The binder covered a mostly helical, largely hydrophobic surface, bordered by charged residues, on the pentacotripeptide-repeat region of a PRORP domain-containing protein from Amphimedon queenslandica. All complexes were modeled, so structures and binding outcomes alike are predictions rather than measurements.

Target sequence: MLSGKRLWQVRRTRYSYNILGLVKKGEIEKAEEVLQSMIDRRVYPDIFAYNALIKGYVLTSDARKAFKTFNNLKKRGLMPSDITYTSMFAVCGRTKSAEILDKVMKEIERQGVSLNTLTFNAMLTAMANCGMVDEVFDEVTKLDKPDIDTYRSLLLACARSSMYTLIFWSVF

Starting 70-residue minibinder: MNPRILFLIDMMYPIAKDLGNKKLERDVEYAYERYEETGDDEEDMEYLERVFDDIVEAIEEEEEEERRRR

Folding the sequences together gives this model.
């Protein structure tokens, strides 16, 4: 009997490549169909297939579908990666989806996930885009020695969001 | 002193140093000195805002230059 692991990996890799290619072409609905076909044929998606689809939802600014996909990958017993969280933060920031952002952040806290610098900066940027001034301030003040990339990302996010007004024009 | 303004200054100074821009470093230091002395002067806030904008512009120019090299 052929090794089921090897055959399964070959089929899974093929599907994942197809999904990524469709996302790069902007054909997100077709990428969704490929993922569903994969499941229907009992070739279970890996984290790479789900991440590719979530990146597609970043491109189309669809936070709700991105969050649904995020939850589906967890239901399958997969662990969200740094890429998963970065993509979720990106779509939440682009869409100003404060509710979804809060849920993702609470999931990180509940699971005790350590974020690398890139992912942490993506989180701060999303929070700034959602106008969460006090929360951004609280997160950064917890840092002992913030990375310079954290400061640069936050400064740019402040400049490009309503946070600029809240900081400089304390008219409230 | 407003802790959000102090936080902003603390963020701007390391960025100015990382850019290697001595003028911006001095501008941030001067903005802090003015703010520390007066606290809530409209002219001091306008100066700080200008320094902030200059730093943002410097970052964007650095990013544009990097794109041209690729």
């Amino acid at each position: 009997m052929l090794s089921g692991k090897r055959l399964w990996q070959v089929r899974r890799t093929r599907y994942s490549y197809n999904i990524l290619g469709l996302v790069k072409k902007g054909e997100i609905e077709k990428a969704e169909e490929v993922l569903q076909s994969m499941i229907d044929r009992r070739v279970y998606p890996d984290i790479f297939a789900y991440n590719a689809l979530i990146k597609g939802y970043v491109l189309t600014s669809d936070a709700r579908k991105a969050f649904k996909t995020f939850n589906n990958l967890k239901k399958r017993g997969l662990m969200p990666s740094d890429i998963t969280y970065t993509s979720m933060f990106a779509v939440c920031g682009r869409t100003k989806s404060a509710e979804i952002l809060d849920k993702v952040m609470k999931e990180i806290e509940r699971q005790g996930v350590s974020l690398n610098t890139l992912t942490f900066n993506a989180m701060l940027t999303a929070m700034a885009n959602c106008g969460m001034v006090d929360e951004v301030f609280d997160e950064v003040t917890k840092l002992d020695k913030p990375d310079i990339d954290t400061y640069r990302s936050l400064l740019l996010a402040c400049a490009r969001s309503s946070m600029y007004t809240l900081i400089f024009w304390s008219v409230f | 002193m407003n802790p959000r303004i102090l936080f902003l200054i603390d963020m701007m100074y390391p960025i100015a140093k990382d850019l290697g821009n001595k003028k911006l470093e001095r501008d941030v230091e001067y903005a802090y000195e003015r703010y520390e002395e007066t606290g809530d002067d409209e002219e001091d806030m306008e100066y700080l805002e200008r320094v902030f904008d200059d730093i943002v512009e410097a970052i964007e120019e650095e990013e544009e230059e990097e794109r041209r090299r690729r």

Residues numbered above 70 belong to the target, and the rest to the binder. Initially, binder helix 1 laid F7, L8, M11 and I15 across target F137, Y151, L154, L155 and F168, while helix 3 set F52 among L155, C158, A159, Y164 and F168. Salt bridges to target D134, R152 and R160 lined the edges.

Per the model, F7K+L8V+D10E+M12H probably lowered affinity sharply. No reliable pose emerged. In helix 1, F7 had rested on target F137, V140 and L154, and L8 on F168, so a charge and a shorter side chain plausibly disrupted this nonpolar packing.

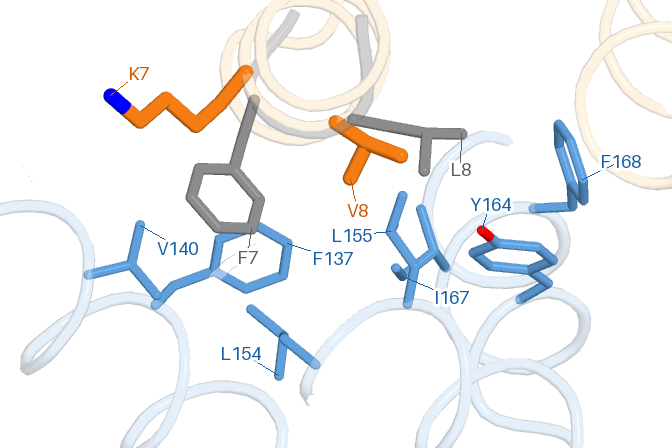
F7K and L8V near target F137, V140, L154 and F168, with old side chains gray, new ones orange and target residues blue. Each close-up shows one of several predicted models, with close polar atoms joined by dashes; the discussion ignores those that don't recur across predictions.

For predicted binding, D10H+D53L was inconsequential. Both aspartates had only grazed the target. H10 hydrogen-bonded to Y151 and L53 packed against Y164, but the E49 hydrogen bond to Y164 and the M11 contact with L155 disappeared, possibly canceling the gains. The starting design was kept.

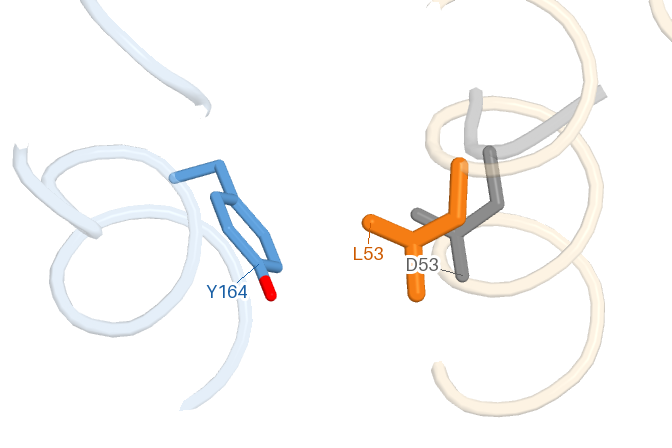
D53L beside target Y164.

Carrying I5Y+I15F, the binder was predicted to bind more weakly than the best design so far. Y5 lost the isoleucine's contact with target I167, and F15 traded Y151 for I148. On helix 3, I55 and V56 left L155, suggesting that the larger rings disturbed how the helices sat.

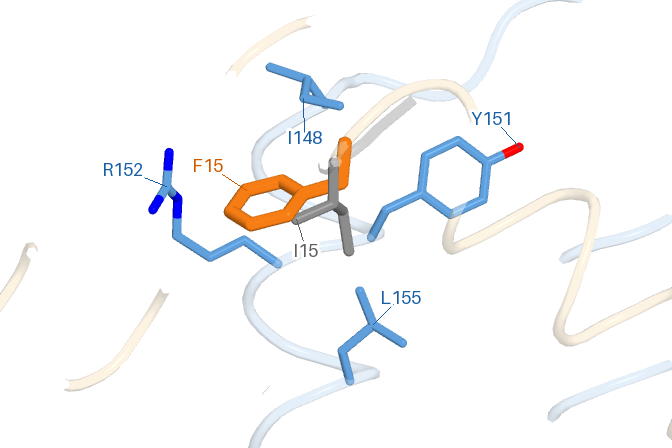
I15F among target I148, Y151, R152 and L155.

According to the model, E62K+E63T probably reduced affinity. Near the end of helix 3, E62 had formed a salt bridge with target R152 and E63 had brushed L156. Neither replacement held a contact, and the positive lysine was likely a poor neighbor for arginine.

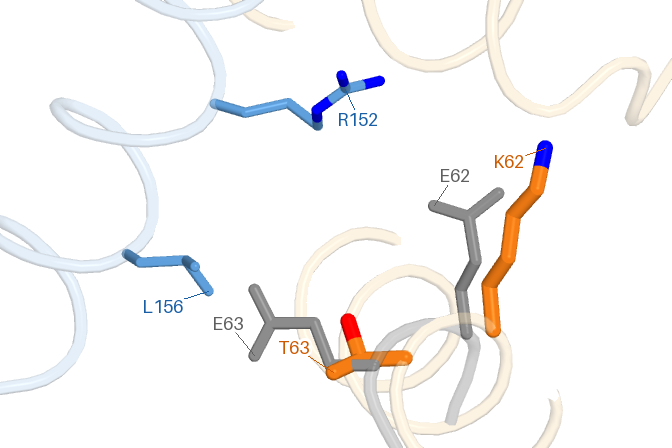
E62K and E63T near target R152 and L156.

For binding to the target, M11Y+F52Y was predicted to be very harmful, and the complex could not be modeled with confidence. M11 had fitted against Y151, L154 and L155, and F52 into the neighboring hydrophobic pocket. Tyrosine may have been too bulky at the first site or too polar at the second.

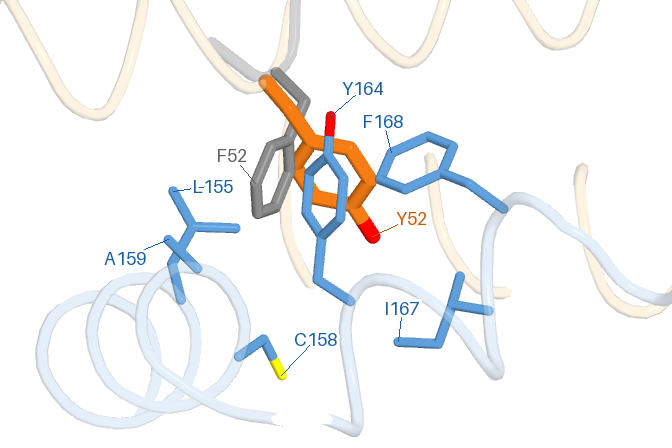
F52Y near target L155, C158, A159, Y164 and F168, with the variant laid onto the earlier design's pose.

With L8F+D18E+E46R+I59L, the modeled interaction roughly matched that of the best design so far. F8 extended beyond target F168 to C158, Y164 and I167, and R46 reached W169. The conservative E18 and L59 preserved the original contacts, including the R152 salt bridge, while E49 switched its hydrogen bond from Y164 to W169. The variant was not retained.

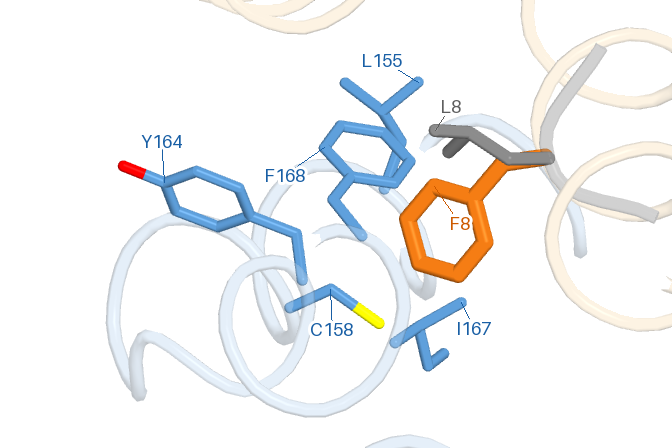
L8F among target C158, Y164, I167 and F168.

The model indicated that F7I+L8F probably left affinity about unchanged. F8 again spread widely, also reaching target F137 and L155, but the smaller I7 kept only F137, and M11, I55 and V56 lost L155. The new ring appeared to redistribute packing rather than add to it, and the starting design remained the reference.

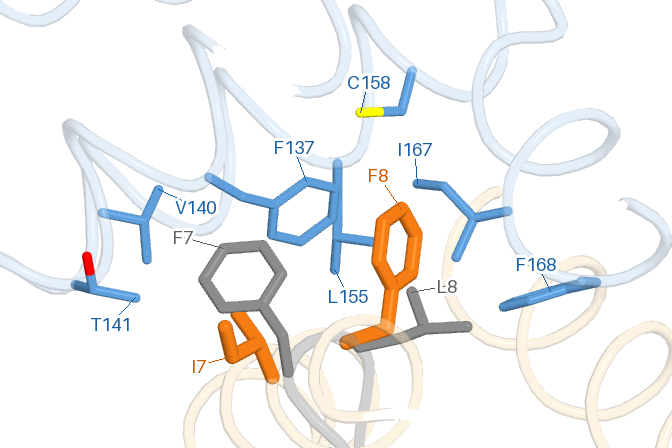
F7I and L8F near target F137, V140, L155 and F168.

In terms of predicted binding, I5T+L48P was detrimental. The smaller, polar T5 let go of target I167, and P48 retained little of the leucine's contact with F168. Proline, lacking a backbone hydrogen-bond donor, may also have strained helix 3.

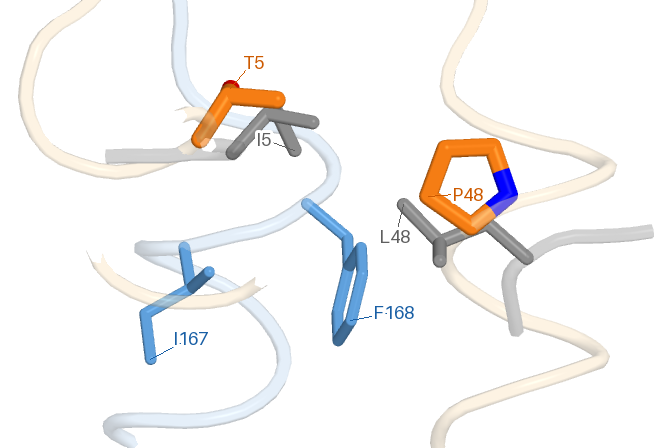
I5T and L48P near target I167 and F168.

Bearing D10G+I15Q+D18S+E63A, the binder was expected to interact far more weakly than the best design so far. Its placement became uncertain. I15 had packed against target Y151, R152 and L155, and D18 had paired with R152. Making the first polar and removing the second's charge were plausible causes, although glycine could also have loosened helix 1.

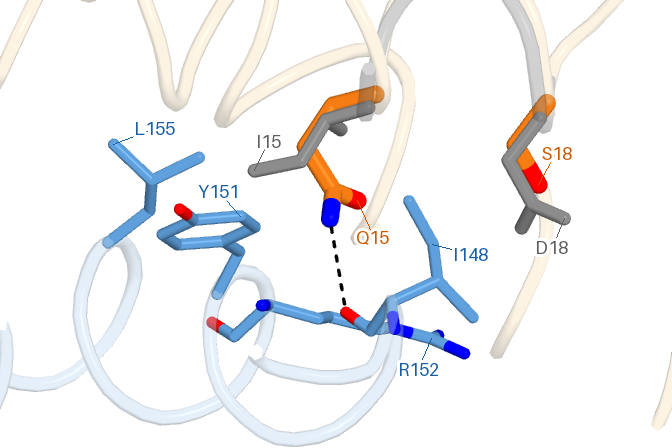
I15Q and D18S near target I148, Y151, R152 and L155.

Per the model, F7V+M11L+D18E+M45F probably lowered affinity. V7 no longer reached target L154, and L11 missed L155, while E18 kept the R152 salt bridge. F45 found V171 and F172, which apparently did not compensate for thinner packing by helix 1.

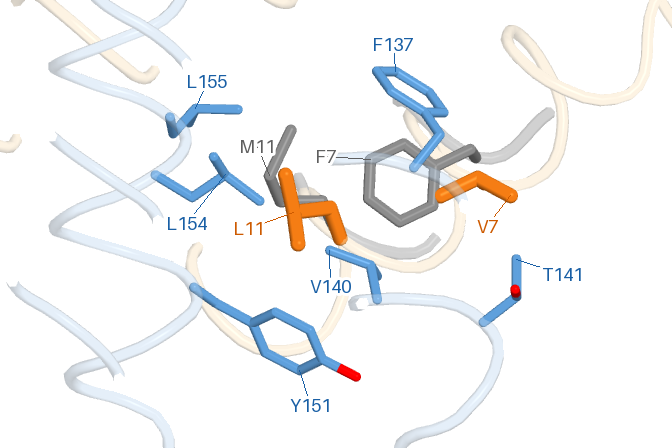
F7V and M11L near target F137, V140, Y151, L154 and L155.

For target binding, P3D+L8A+I15L+F52L was predicted to be unfavorable. No dependable pose was obtained. P3 had been marginal and I15L conserved hydrophobicity, so the likelier explanation was the volume lost at L8 and F52, both of which had leaned on target F168.

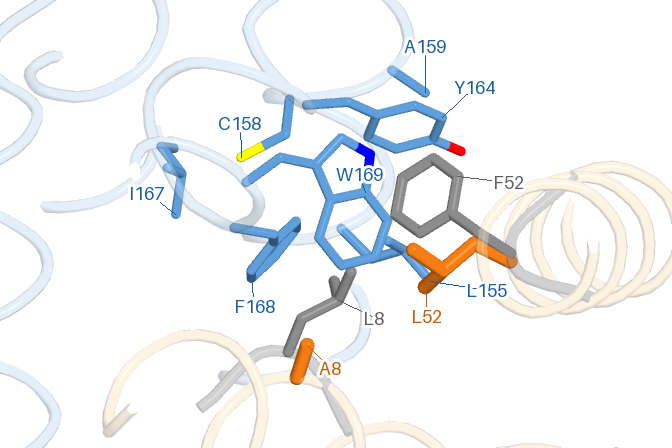
L8A and F52L near target L155, C158, Y164 and F168.

Carrying R4N+E25M+E42L+E49K, the binder formed a stronger modeled interaction than the best design so far. N4 replaced the salt bridge to target D134 with a hydrogen bond and packed on F137 instead of V133. L42 reached V171, where glutamate had made no lasting contact, and M25 stayed off the interface. K49 left W169 but kept the Y164 hydrogen bond and the packing on Y164 and F168. Broader nonpolar coverage may have helped, though no mutation was tested alone. All four were carried forward.

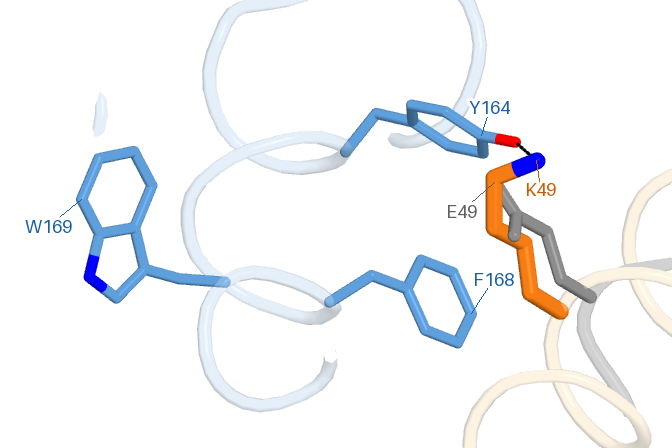
E49K beside target Y164, F168 and W169.

In the model, I5V+L42F+F52H+V56L probably weakened affinity greatly. The binder had no well-defined position. F52H put a polar ring into the hydrophobic pocket, while larger residues at 42 and 56 may have crowded target V171, L155 and A159. Like the other variants that replaced F52, this one carried additional mutations, leaving the cause uncertain.

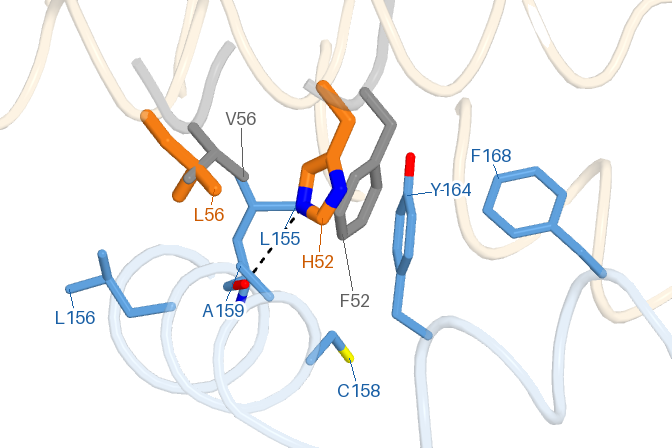
F52H and V56L near target L155, A159, Y164 and F168.

For predicted binding, D10H+P14E was beneficial. Unlike the aspartate, H10 both hydrogen-bonded to and packed against target Y151. E14 preserved the proline's contact with that ring and may have made helix 1 more regular. Because D10H had brought no net gain alongside D53L, its individual contribution remained unclear. Both mutations joined the best design so far.

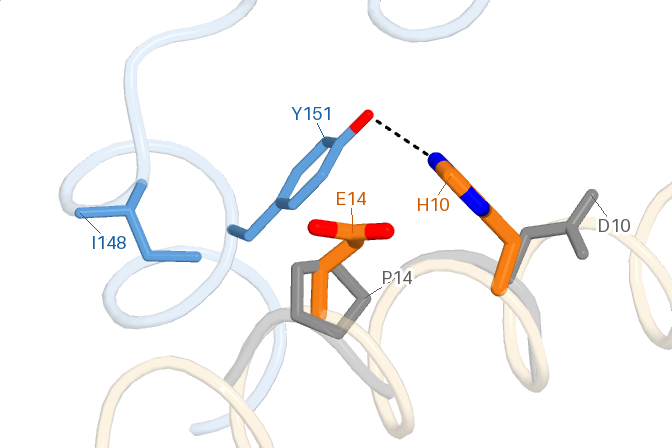
D10H and P14E near target I148 and Y151.

With H10Y+D53E+I59E+E60L, the computed interaction was much weaker than that of the best design so far. Y10 lost the hydrogen bond to target Y151, and L60 the salt bridge to R160. E53 kept a hydrogen bond to Y164 but not the packing. E59 gained a salt bridge to R152, yet placed a charge against nonpolar L156, probably at some cost.

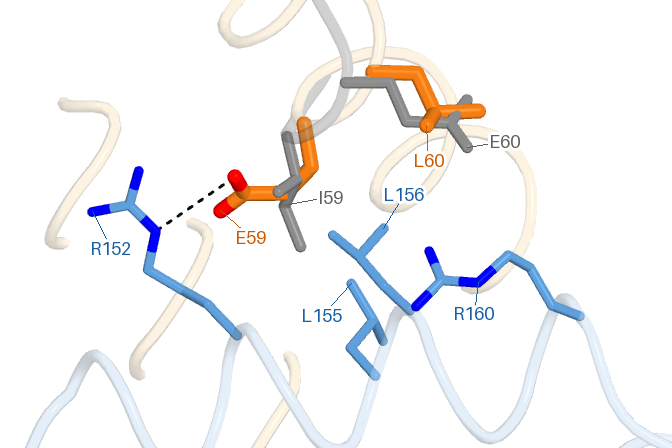
I59E and E60L near target R152, L156 and R160.

Per the model, N4H+F7L+K49E+E63D probably decreased affinity. H4 lost the hydrogen bond to target D134, L7 lost T141 and Y151, and the H10 hydrogen bond disappeared. The restored E49 returned to W169, giving up the contacts that K49 had by then made with V171 and F172. A new salt bridge from D63 to R152 apparently did not offset these losses.

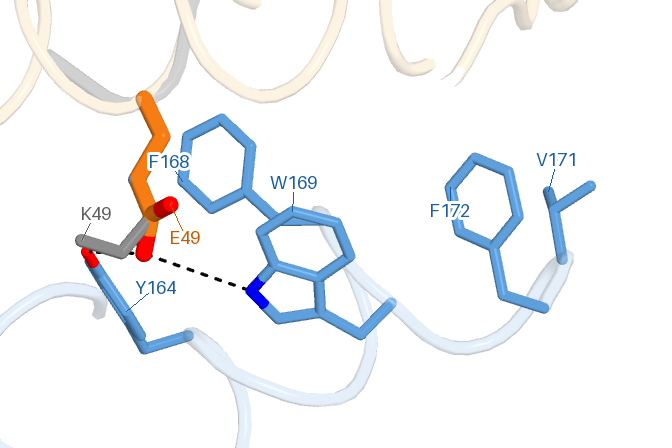
K49E near target Y164, F168, W169, V171 and F172.

The best design overall carried R4N+D10H+P14E+E25M+E42L+E49K. It had a confidently modeled interface and was predicted to bind far better than the starting design.

Final sequence: MNPNILFLIHMMYEIAKDLGNKKLMRDVEYAYERYEETGDDLEDMEYLKRVFDDIVEAIEEEEEEERRRR

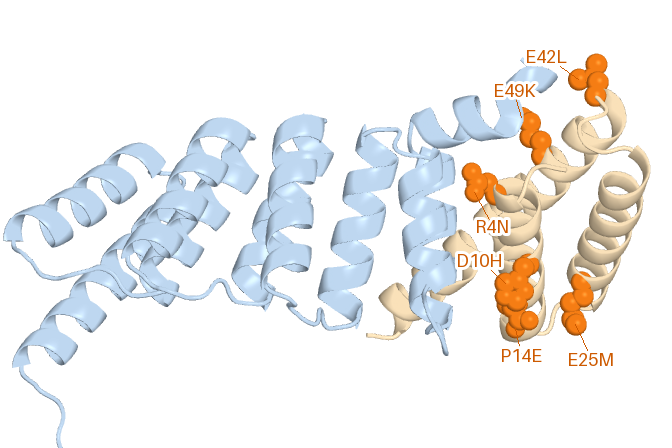
The final complex, with the target pale blue, the binder pale orange and side chains that differ from the start shown as orange spheres.

The predictions favored a hydrophobic center, with binder F7 on target F137 and V140, M11 and I15 around Y151, and F52 between L155 and F168, supported by nonpolar residues at 8, 48, 55, 56 and 59. At the rim, they favored acidic residues at 18, 60 and 62 facing R152 and R160, hydrogen bonds from N4 to D134, H10 to Y151 and K49 to Y164, glutamate in place of proline at 14, and leucine at 42 against V171. Since mutations were always combined, these preferences were inferences. Predicted binding generally suffered when central side chains became smaller or more polar, when rim salt bridges to the arginines were removed, or when proline entered helix 3, and extra contacts alone did not ensure a gain.